A binder for this site had to cover a greasy patch of leucines and a phenylalanine, much of it on loops, while also satisfying exposed backbone groups and the acidic side chains of a neighboring helix. The target was an antitoxin Xre/MbcA/ParS-like toxin-binding domain-containing protein from Actinomycetota, and the binder was a nanobody of 121 residues. All structures and outcomes here were computed, and none was measured in an experiment.

Target sequence: MTPAPPPPEGRLLVGPFLTEREFERRVHAPRGSVRDHAFLLRIDGLLSLEPVYPVFQLDGDVVRADMAWLVTLLKKTMSDLDACDWVYRHSDSLAGLTPIEWLNRSLSLEEAARAIPHG

Starting nanobody: QVQLVESGGGLVQAGGSLRLSCAASGYTSGIFEVGWFRQAPGKEREGVAAMLLGNDLTLYADSVKGRFTISRDKGKNTVYLQMDSLKPEDTATYYCAARVRSRSGRWKDQWGQGTQVTVSS

The two are predicted to dock like this:
């Protein structure tokens, strides 16, 4: 008898995520206007269905300027998905906080940038 | 490493239904997405349905919206594709795929071996 496979283990990337149209509506942007920006995280789906956008880059209906700046730096060395993952990883150089916790506490944006891994 | 095994394919008449299963096992340091591709002979592979596991957001190709439903059973770590109102153009090999984090810390795609779905008129 073949036993059932054990469940996969691993940390899930925390959402929430918005579809492109949901994101456009949230930030009051015209249809098609949010793609291909160096300051936004846009994750193409595994299946090329439609892109998704992490909500953490928003403050209400406005793109966060601090996160947008940091995203521009992140995207020089990693994919949008890798950048999204990094934003939720605890960092010793950020006193054990994640980059998003660090920024939400209004701590040094430049210190967060120095925590970006070398590519 | 995550391994994916599909099941549930077969032959069905147009208008019928099938339910595909994708059983997942193994370890990864991160999981983002699980979903289904399909490929018919002579055609490019296309995405069918996906689920972002962090917030259970579901995405569908336009050609299957309203007919196919992706879901999961967290207790069995299995993702399903319920396929209703099947049409001959749904005939294809269906593949489960997952976007998982490799040992190097980079995201990569893991694929199953595929299961055949054939819809006759």
């Amino acid at each position: 008898m073949t036993p059932a496979p054990p469940p996969p283990e691993g940390r899930l990337l925390v959402g929430p995520f918005l579809t492109e149209r949901e994101f456009e509506r949230r930030v009051h942007a015209p249809r098609g206007s949010v793609r291909d920006h160096a300051f936004l995280l846009r994750i193409d789906g595994l299946l090329s269905l439609e892109p998704v956008y992490p909500v953490f880059q928003l403050d209400g209906d406005v793109v966060r300027a601090d996160m947008a700046w940091l995203v521009t730096l992140l995207k020089k060395t990693m994919s949008d998905l890798d950048a999204c993952d990094w934003v939720y990883r605890h960092s010793d150089s950020l006193a054990g906080l994640t980059p998003i916790e660090w920024l939400n506490r209004s701590l040094s944006l430049e210190e967060a940038a120095r925590a970006i891994p070398h590519g | 490493q995550v391994q994916l095994v599909e099941s549930g394919g077969g032959l069905v008449q147009a208008g019928g239904s099938l339910r595909l299963s994708c059983a997942a096992s193994g370890y990864t340091s991160g999981i983002f997405e699980v979903g289904w591709f399909r490929q018919a002979p002579g055609k490019e592979r296309e995405g069918v349905a996906a689920m972002l596991l962090g917030n259970d957001l579901t995405l569908y190709a336009d050609s299957v919206k309203g007919r196919f439903t992706i879901s999961r059973d967290k207790g069995k770590n299995t993702v399903y594709l319920q396929m209703d109102s099947l049409k001959p153009e749904d005939t294809a090999t269906y593949y489960c795929a997952a976007r998982v984090r490799s040992r190097s810390g980079r995201w990569k795609d893991q694929w199953g071996q595929g299961t055949q779905v054939t819809v006759s008129s």

Residues are numbered sequentially along each chain, without an antibody numbering scheme. Each step mutated the current lead, initially the starting nanobody, and was judged against it.

The first step was T28N/G54S. In CDR1, T28 made a backbone hydrogen bond to target E9, while G54 in CDR2 grazed target L13 and G15. The predicted effect on binding was neutral. N28 held no steady contact, and its neighbors lost contacts with target P8, E9 and R11, but binder N55 gained a hydrogen bond to the backbone of target F17, and binder L57 reached target T19. Gains and losses may have cancelled, and the starting design remained the current lead.

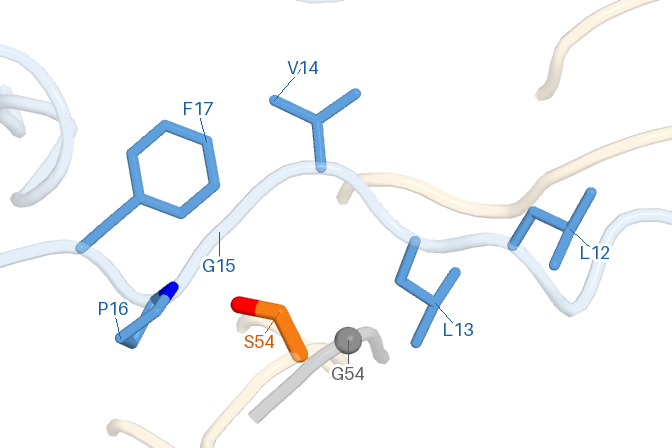
G54S beside target L12 through F17, with the old side chain gray, the new one orange and target residues blue. Here and below, any dashes link polar atoms that lie close in one sampled model; some don't hold up in repeat predictions, and the text doesn't count them.

Next came F32M/R106V. F32 sat among target L13, F17, I43 and L81, and R106 in CDR3 formed a salt bridge with target D82. With these mutations, the nanobody was predicted to be a looser partner, and they were dropped. No reliable pose emerged, so the loss of the aromatic ring, the charge pair or both could have been responsible.

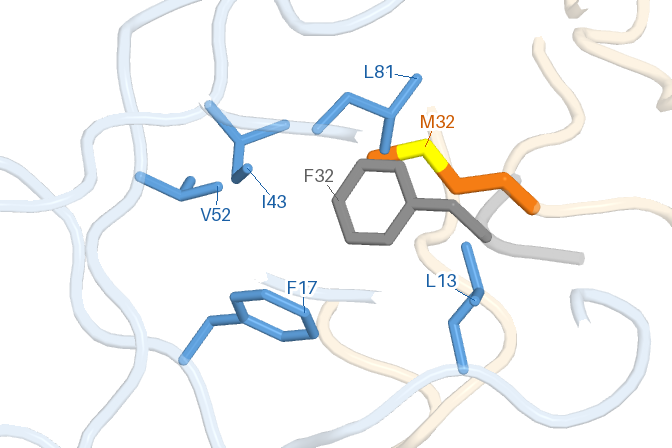
F32M among target L13, F17, I43, V52 and L81.

G54S/R99F revisited the lightly engaged G54 and replaced a CDR3 arginine that hydrogen-bonded to the backbone of target D44 and lay against target L46 and L81. The prediction classed this mutant as strongly affinity-reducing, and its placement was uncertain. Since G54S had been tolerated earlier, R99F was the likelier cause: phenylalanine can cover leucines but cannot donate a side-chain hydrogen bond.

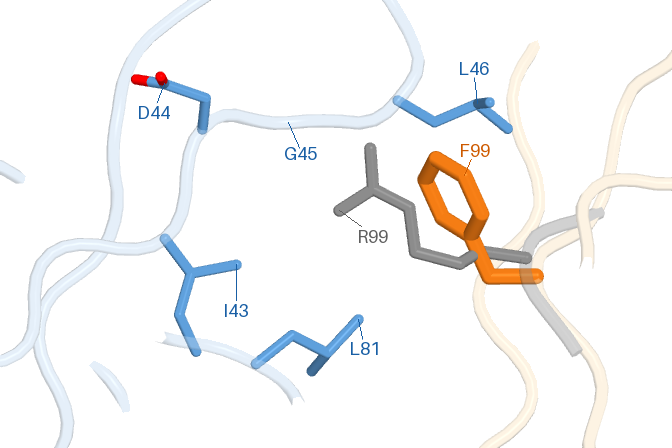
R99F laid onto the earlier design's pose, near target I43 through L46 and L81.

G30T/G105Y replaced two glycines, G30 at the edge of target G10 and R11, and G105 just within reach of target D82. When these mutations went in, predicted affinity fell. The complex could not be modelled with confidence. Glycine fits tight spaces and unusual backbone angles, so either larger residue might have disturbed its loop.

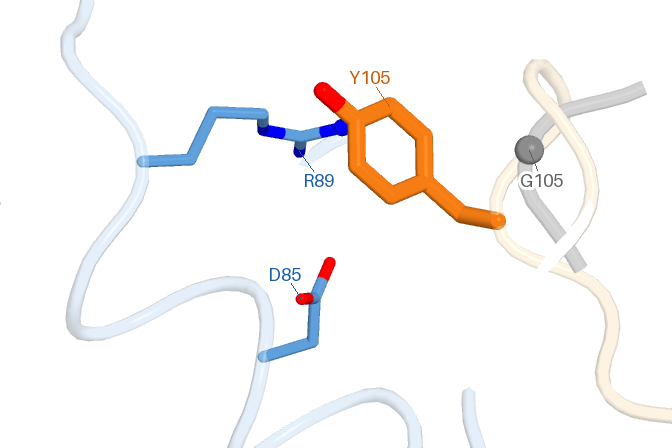
G105Y near target D85 and R89.

In G26Q/L52T/A97I, G26 had shared a backbone hydrogen bond with target E9, binder L52 had rested on target F17 and V52, and A97 had brushed target L46. Predicted binding stayed about level, so the current lead was kept. The pose shifted, with T52 keeping the leucine's partners and I97 meeting target L46. CDR2 gained contacts with target F17 and T19, perhaps offsetting those lost at target P8 and E9.

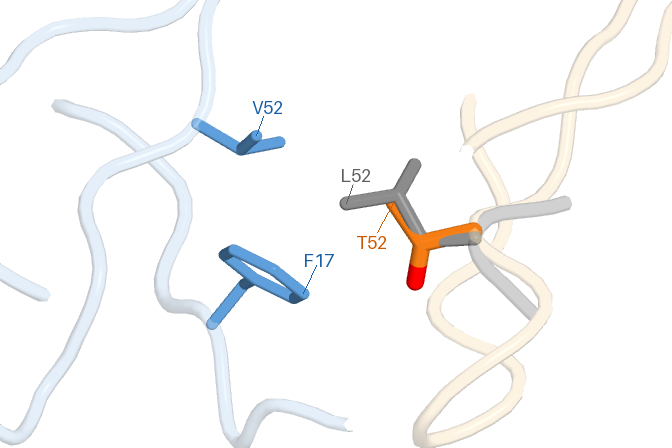
Binder L52T beside target F17 and V52.

The following step was L59Y/W107F. L59 in CDR2 lay against target L49 and E50, while W107 in CDR3 covered target L13, L81, D82 and D85 and hydrogen-bonded to that D82. The computed verdict on binding was strongly unfavorable, and no trustworthy pose was found. Phenylalanine lacks both the breadth and the ring NH of tryptophan, a plausible cost, although the bulkier tyrosine could also have contributed.

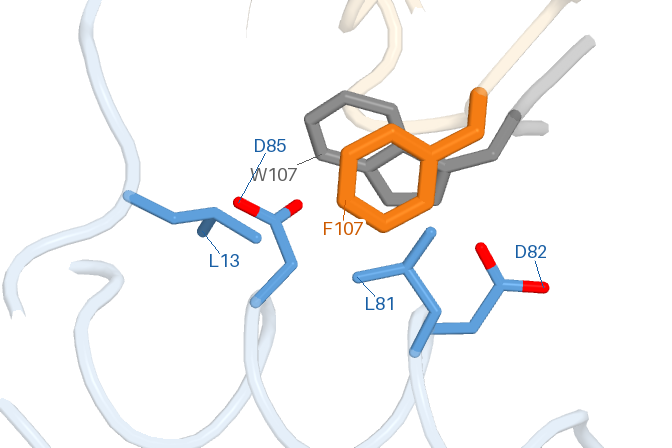
W107F laid onto the earlier design's pose, with target L13, L81, D82 and D85.

G35R/G54D/D109E altered G35, which had no steady target contact, G54, which skimmed target L13 and G15, and D109, which leaned on target L46. The result was modelled as a far looser partner, with no settled binding geometry. Placing new charges near a hydrophobic surface may have been costly, but the three mutations could not be separated.

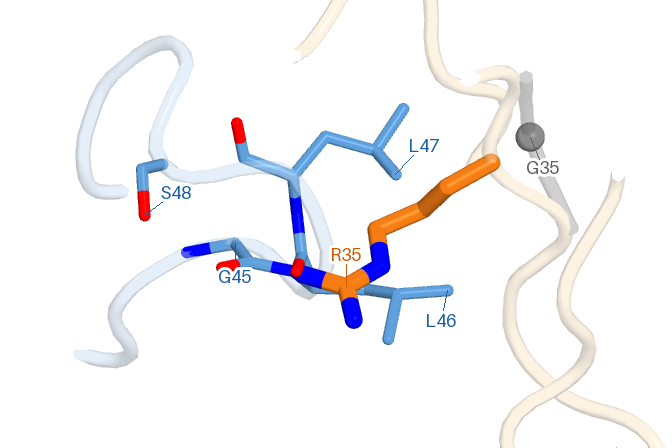
G35R laid onto the earlier design's pose, beside target G45 through S48.

G30A/R106M returned to the glycine bordering target G10 and R11 and the arginine paired with target D82. This mutant was classed as about affinity-neutral in the prediction and was not adopted. M106 made no lasting contact, and CDR1 exchanged its hold on target E9 for a backbone hydrogen bond from binder S29 to target R11. The salt bridge thus looked dispensable, which shifted suspicion for the F32M/R106V result toward F32M.

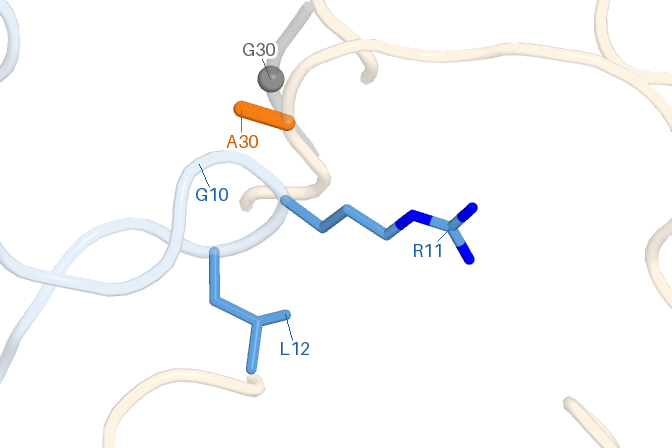
G30A next to target G10, R11 and L12.

L53F/A97R enlarged L53, which touched target L12, and A97, which only just reached target L46. With both in the binder, predicted affinity fell sharply. There was no dependable pose to inspect. Isoleucine had been tolerated at binder position 97, so a long, charged arginine may have suited the nearby target leucines poorly, though L53F could not be cleared.

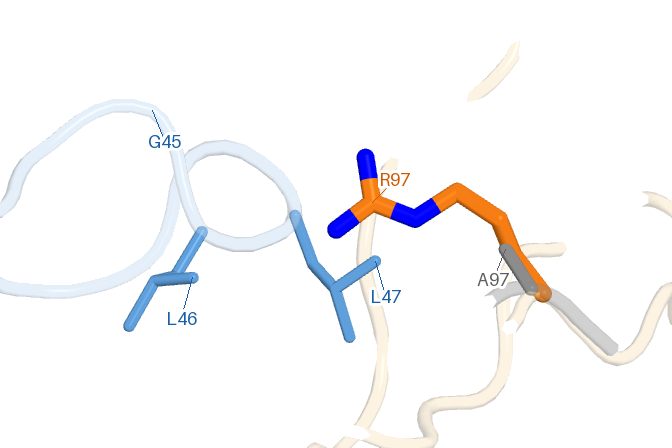
A97R beside target G45, L46 and L47.

Then came T28A/I31V/D109I. T28 bonded through its backbone to target E9, I31 did likewise with target R11 and L13 while contacting target L12, and D109 adjoined target L46. Predicted binding went down. A28 now bonded to the backbone of target G10, and I109 still met target L46, but V31 kept only the bond to target R11. Binder G26 also lost target E9, and binder W107 lost its packing against target D82. The thinner CDR1 contact offered one possible explanation.

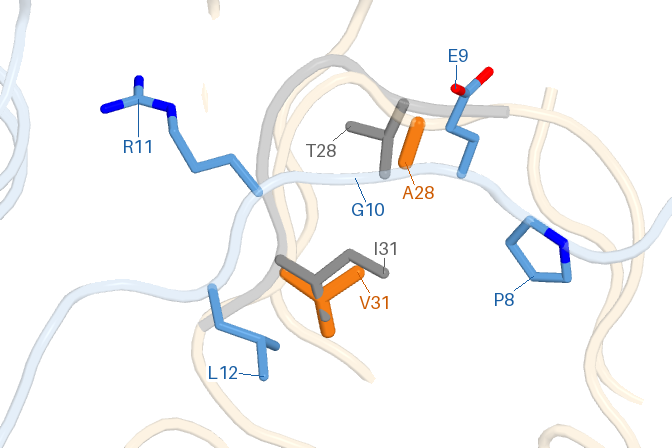
I31V and T28A along target P8 through L12.

L52I/L53I/K108L changed the CDR2 leucines, L52 on target F17 and V52 and L53 on target L12, along with a CDR3 lysine that had no stable contact. The predicted effect on binding was favorable, and this variant became the current lead. I52 kept the same partners, while neither I53 nor L108 steadily engaged the target. Binder N55 gained the hydrogen bond to the backbone of target F17, and contacts with target P8 and E9 were lost. Similar exchanges had accompanied neutral steps, so the contacts alone did not explain the gain.

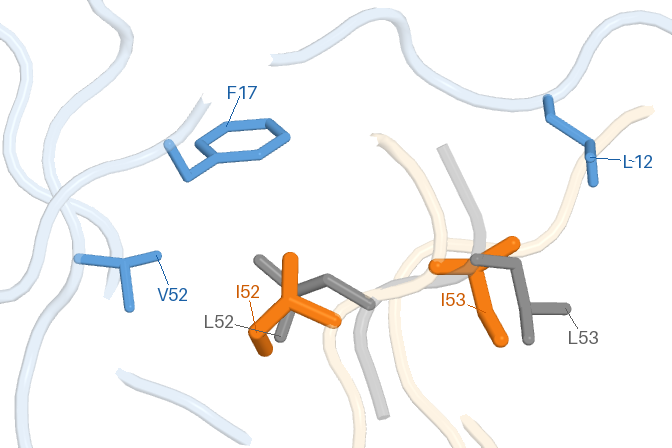
Binder L52I and L53I with target L12, F17 and V52.

On this background, the next step was T28S/F32I/E33M. T28 no longer held the target, but F32 nestled among target L13, F17, I43, V52 and L81, and E33 lay along target G45 to L47, hydrogen-bonding to that loop's backbone. The mutant was predicted to be a much looser partner and could not be placed reliably. Isoleucine may have underfilled the ring's space, and methionine could not be expected to reproduce a carboxylate's hydrogen bonds.

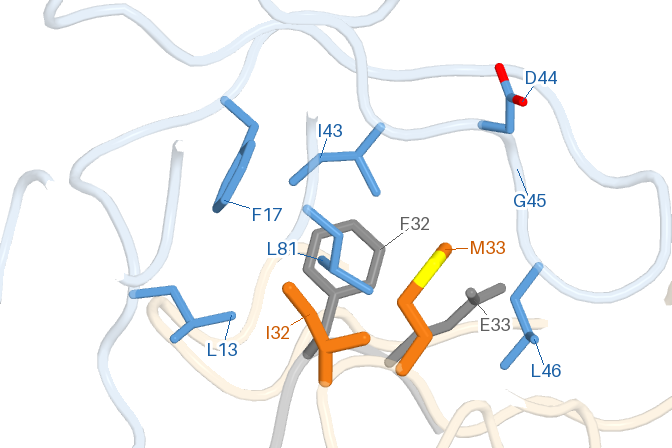
F32I and E33M with target L13, F17, I43 through L46 and L81.

G30L/E33G/L59A involved G30, in slight contact with target L12, E33, bonded to the backbone of target L46 and L47, and L59, against target L49 and E50. The computed classification was strongly affinity-reducing. No convincing pose remained. Stripping back two interface side chains probably cost both hydrogen bonding and nonpolar cover, while the added leucine might have crowded CDR1.

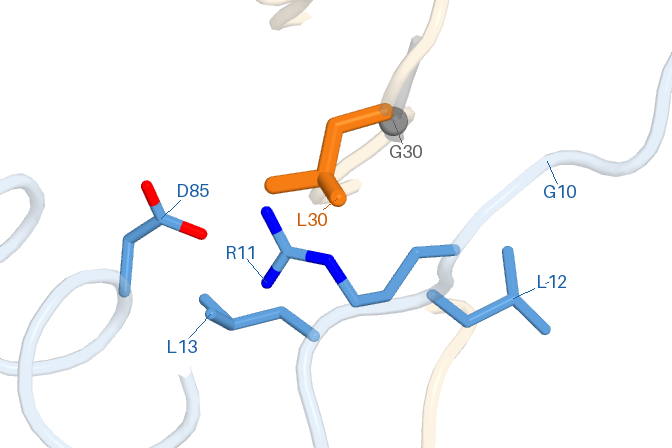
G30L near target G10 through L13 and D85.

G54A/T58P lay entirely within CDR2, where G54 hovered near target L13, G15 and F17 and T58 had no persistent contact. When this pair went in, predicted affinity rose greatly, and the variant became the current lead. The methyl group of A54 settled against target F17, and binder L59 gained target V52. P58 stayed off the target but may have stiffened the backbone in a useful shape. Better packing and reduced flexibility were both plausible, and neither mutation was tried alone.

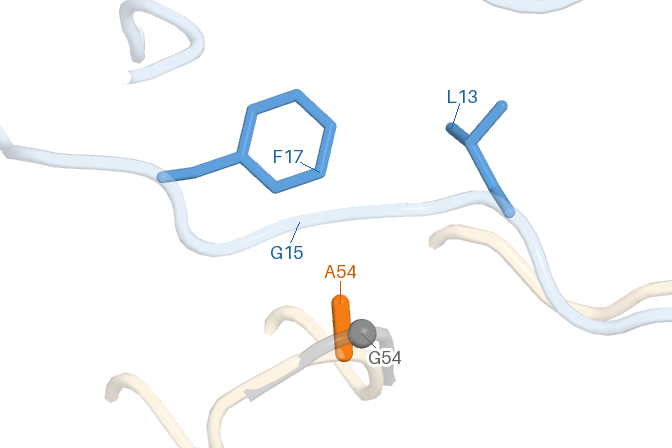
G54A beside target L13, G15 and F17.

G30A/R101V combined a change at G30, which grazed target L12, with replacement of the CDR3 arginine that formed a salt bridge to target D85. Modelled binding went down, and the current lead stood. A30 brushed target R11 and V101 rested against it, but the salt bridge was gone, and binder W107 lost its hydrogen bond and packing with target D85. Given the earlier tolerance of G30A, the weakened hold on that aspartate seemed the likelier reason.

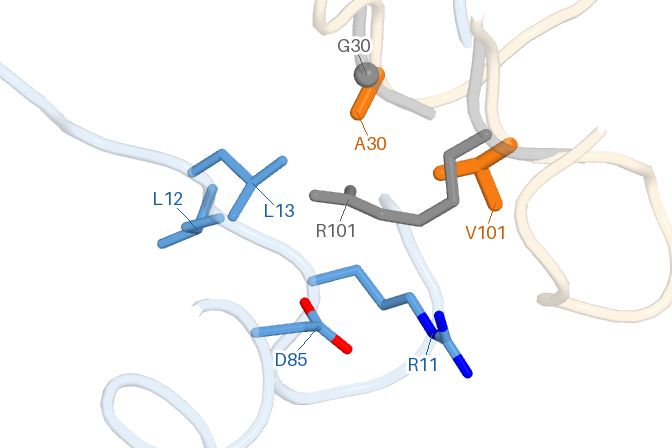
R101V and G30A with target R11, L12, L13 and D85.

N55D/R101H changed the same arginine along with N55, which contacted target P16 and hydrogen-bonded to the backbone of target F17. The predicted effect was strongly unfavorable. D55 preserved those contacts, whereas H101 scarcely reached target D85 and R89. Binder W107 again lost its hydrogen bond to target D85, and binder L57 left target L18. A shorter, mostly uncharged histidine was probably a poor substitute for arginine, and the new charge on D55 may have added a penalty.

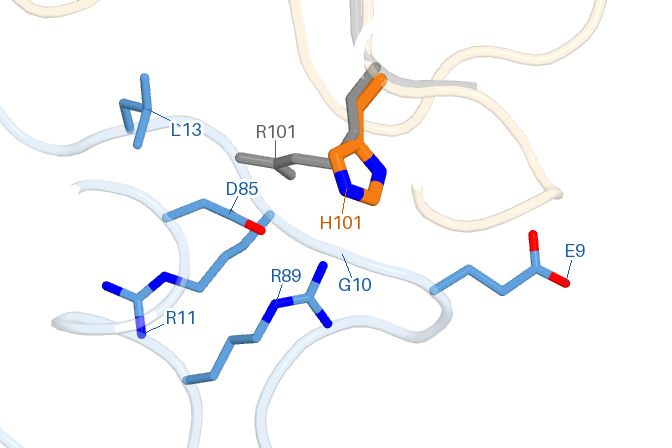
R101H with target E9, G10, R11, L13, D85 and R89.

F32Y/G35S added a hydroxyl to the ring seated among target L13, F17, I43 and L81, and a small side chain where G35 skirted target L47. This nanobody was expected to be a far looser partner and was set aside. Y32 kept the same neighbors, and S35 lightly met target L46 and L47. However, binder I52, L57 and A97 lost target V52, L18 and L46, respectively. Polar groups in these greasy surroundings may have unsettled the wider fit.

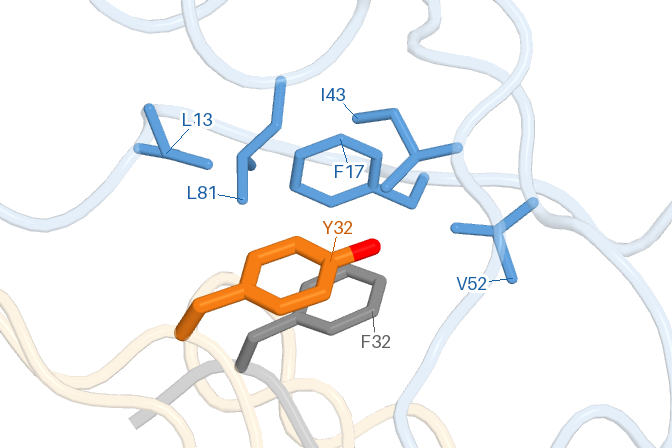
F32Y, from F32Y/G35S, among target L13, F17, I43, V52 and L81.

F32Y/G35E put the same tyrosine into that hydrophobic cluster, with glutamate replacing the glycine near target L47. Predicted binding went down steeply. Y32 retained the ring's contacts, and E35 hydrogen-bonded to the backbone of target L46 and touched target L46 and L49. Meanwhile, binder E33, L59 and A97 lost packing with target G45, L49 and L46, respectively. The shared tyrosine was a natural suspect, but a need for glycine at binder position 35 would have explained both results equally well.

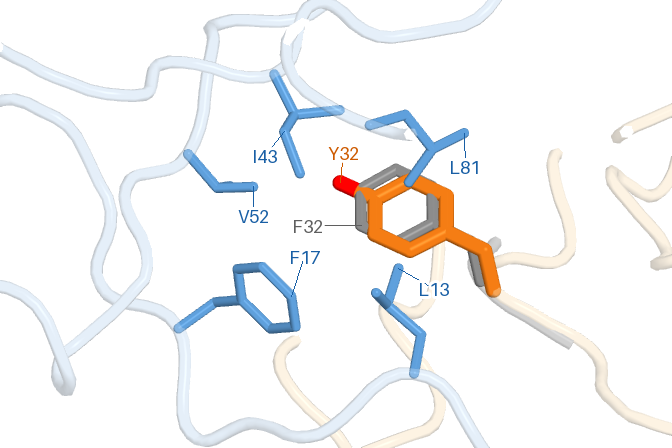
F32Y, from F32Y/G35E, among target L13, F17, I43, V52 and L81.

The best design overall carried L52I/L53I/G54A/T58P/K108L. It had a confidently modelled interface and was predicted to bind far better than the starting nanobody.

Final sequence: QVQLVESGGGLVQAGGSLRLSCAASGYTSGIFEVGWFRQAPGKEREGVAAMIIANDLPLYADSVKGRFTISRDKGKNTVYLQMDSLKPEDTATYYCAARVRSRSGRWLDQWGQGTQVTVSS

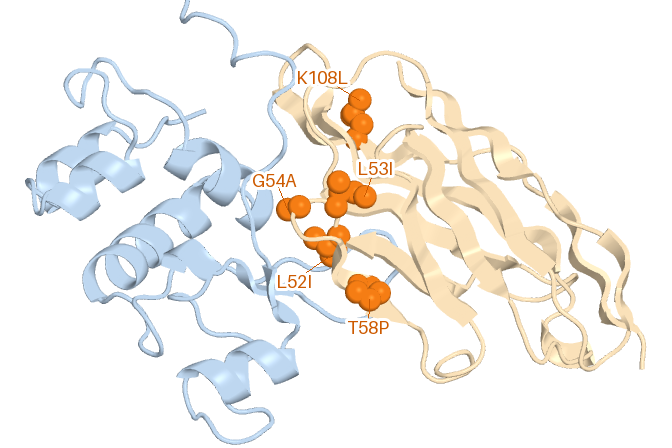
The whole final complex, with the target pale blue, the binder pale orange and side chains that differ from the start as orange spheres.

Taken together, the predictions favored a close hydrophobic fit supported by well-placed polar groups. At its center were phenylalanine at binder position 32, among target L13, F17, I43 and L81, and tryptophan at 107, spanning target L13, L81 and D85. Binder E33 and R99 both covered target L46 and hydrogen-bonded to the backbone of its loop. Arginine at binder position 101 was favored for pairing with target D85, whereas the salt bridge to target D82 and the contacts with target P8 and E9 appeared expendable.

The predicted gains came from steps centered on CDR2. There the favored combination placed nonpolar I52, A54 and L57 around target F17, a neutral N55 against its backbone, proline at position 58, and L59 on target L49, E50 and V52. The predictions disfavored variants that replaced binder F32, E33, L59, R99, R101 or W107, gave G35 a polar or charged side chain, or put arginine at position 97. Because mutations always came in groups, these preferences for individual positions remained inferences.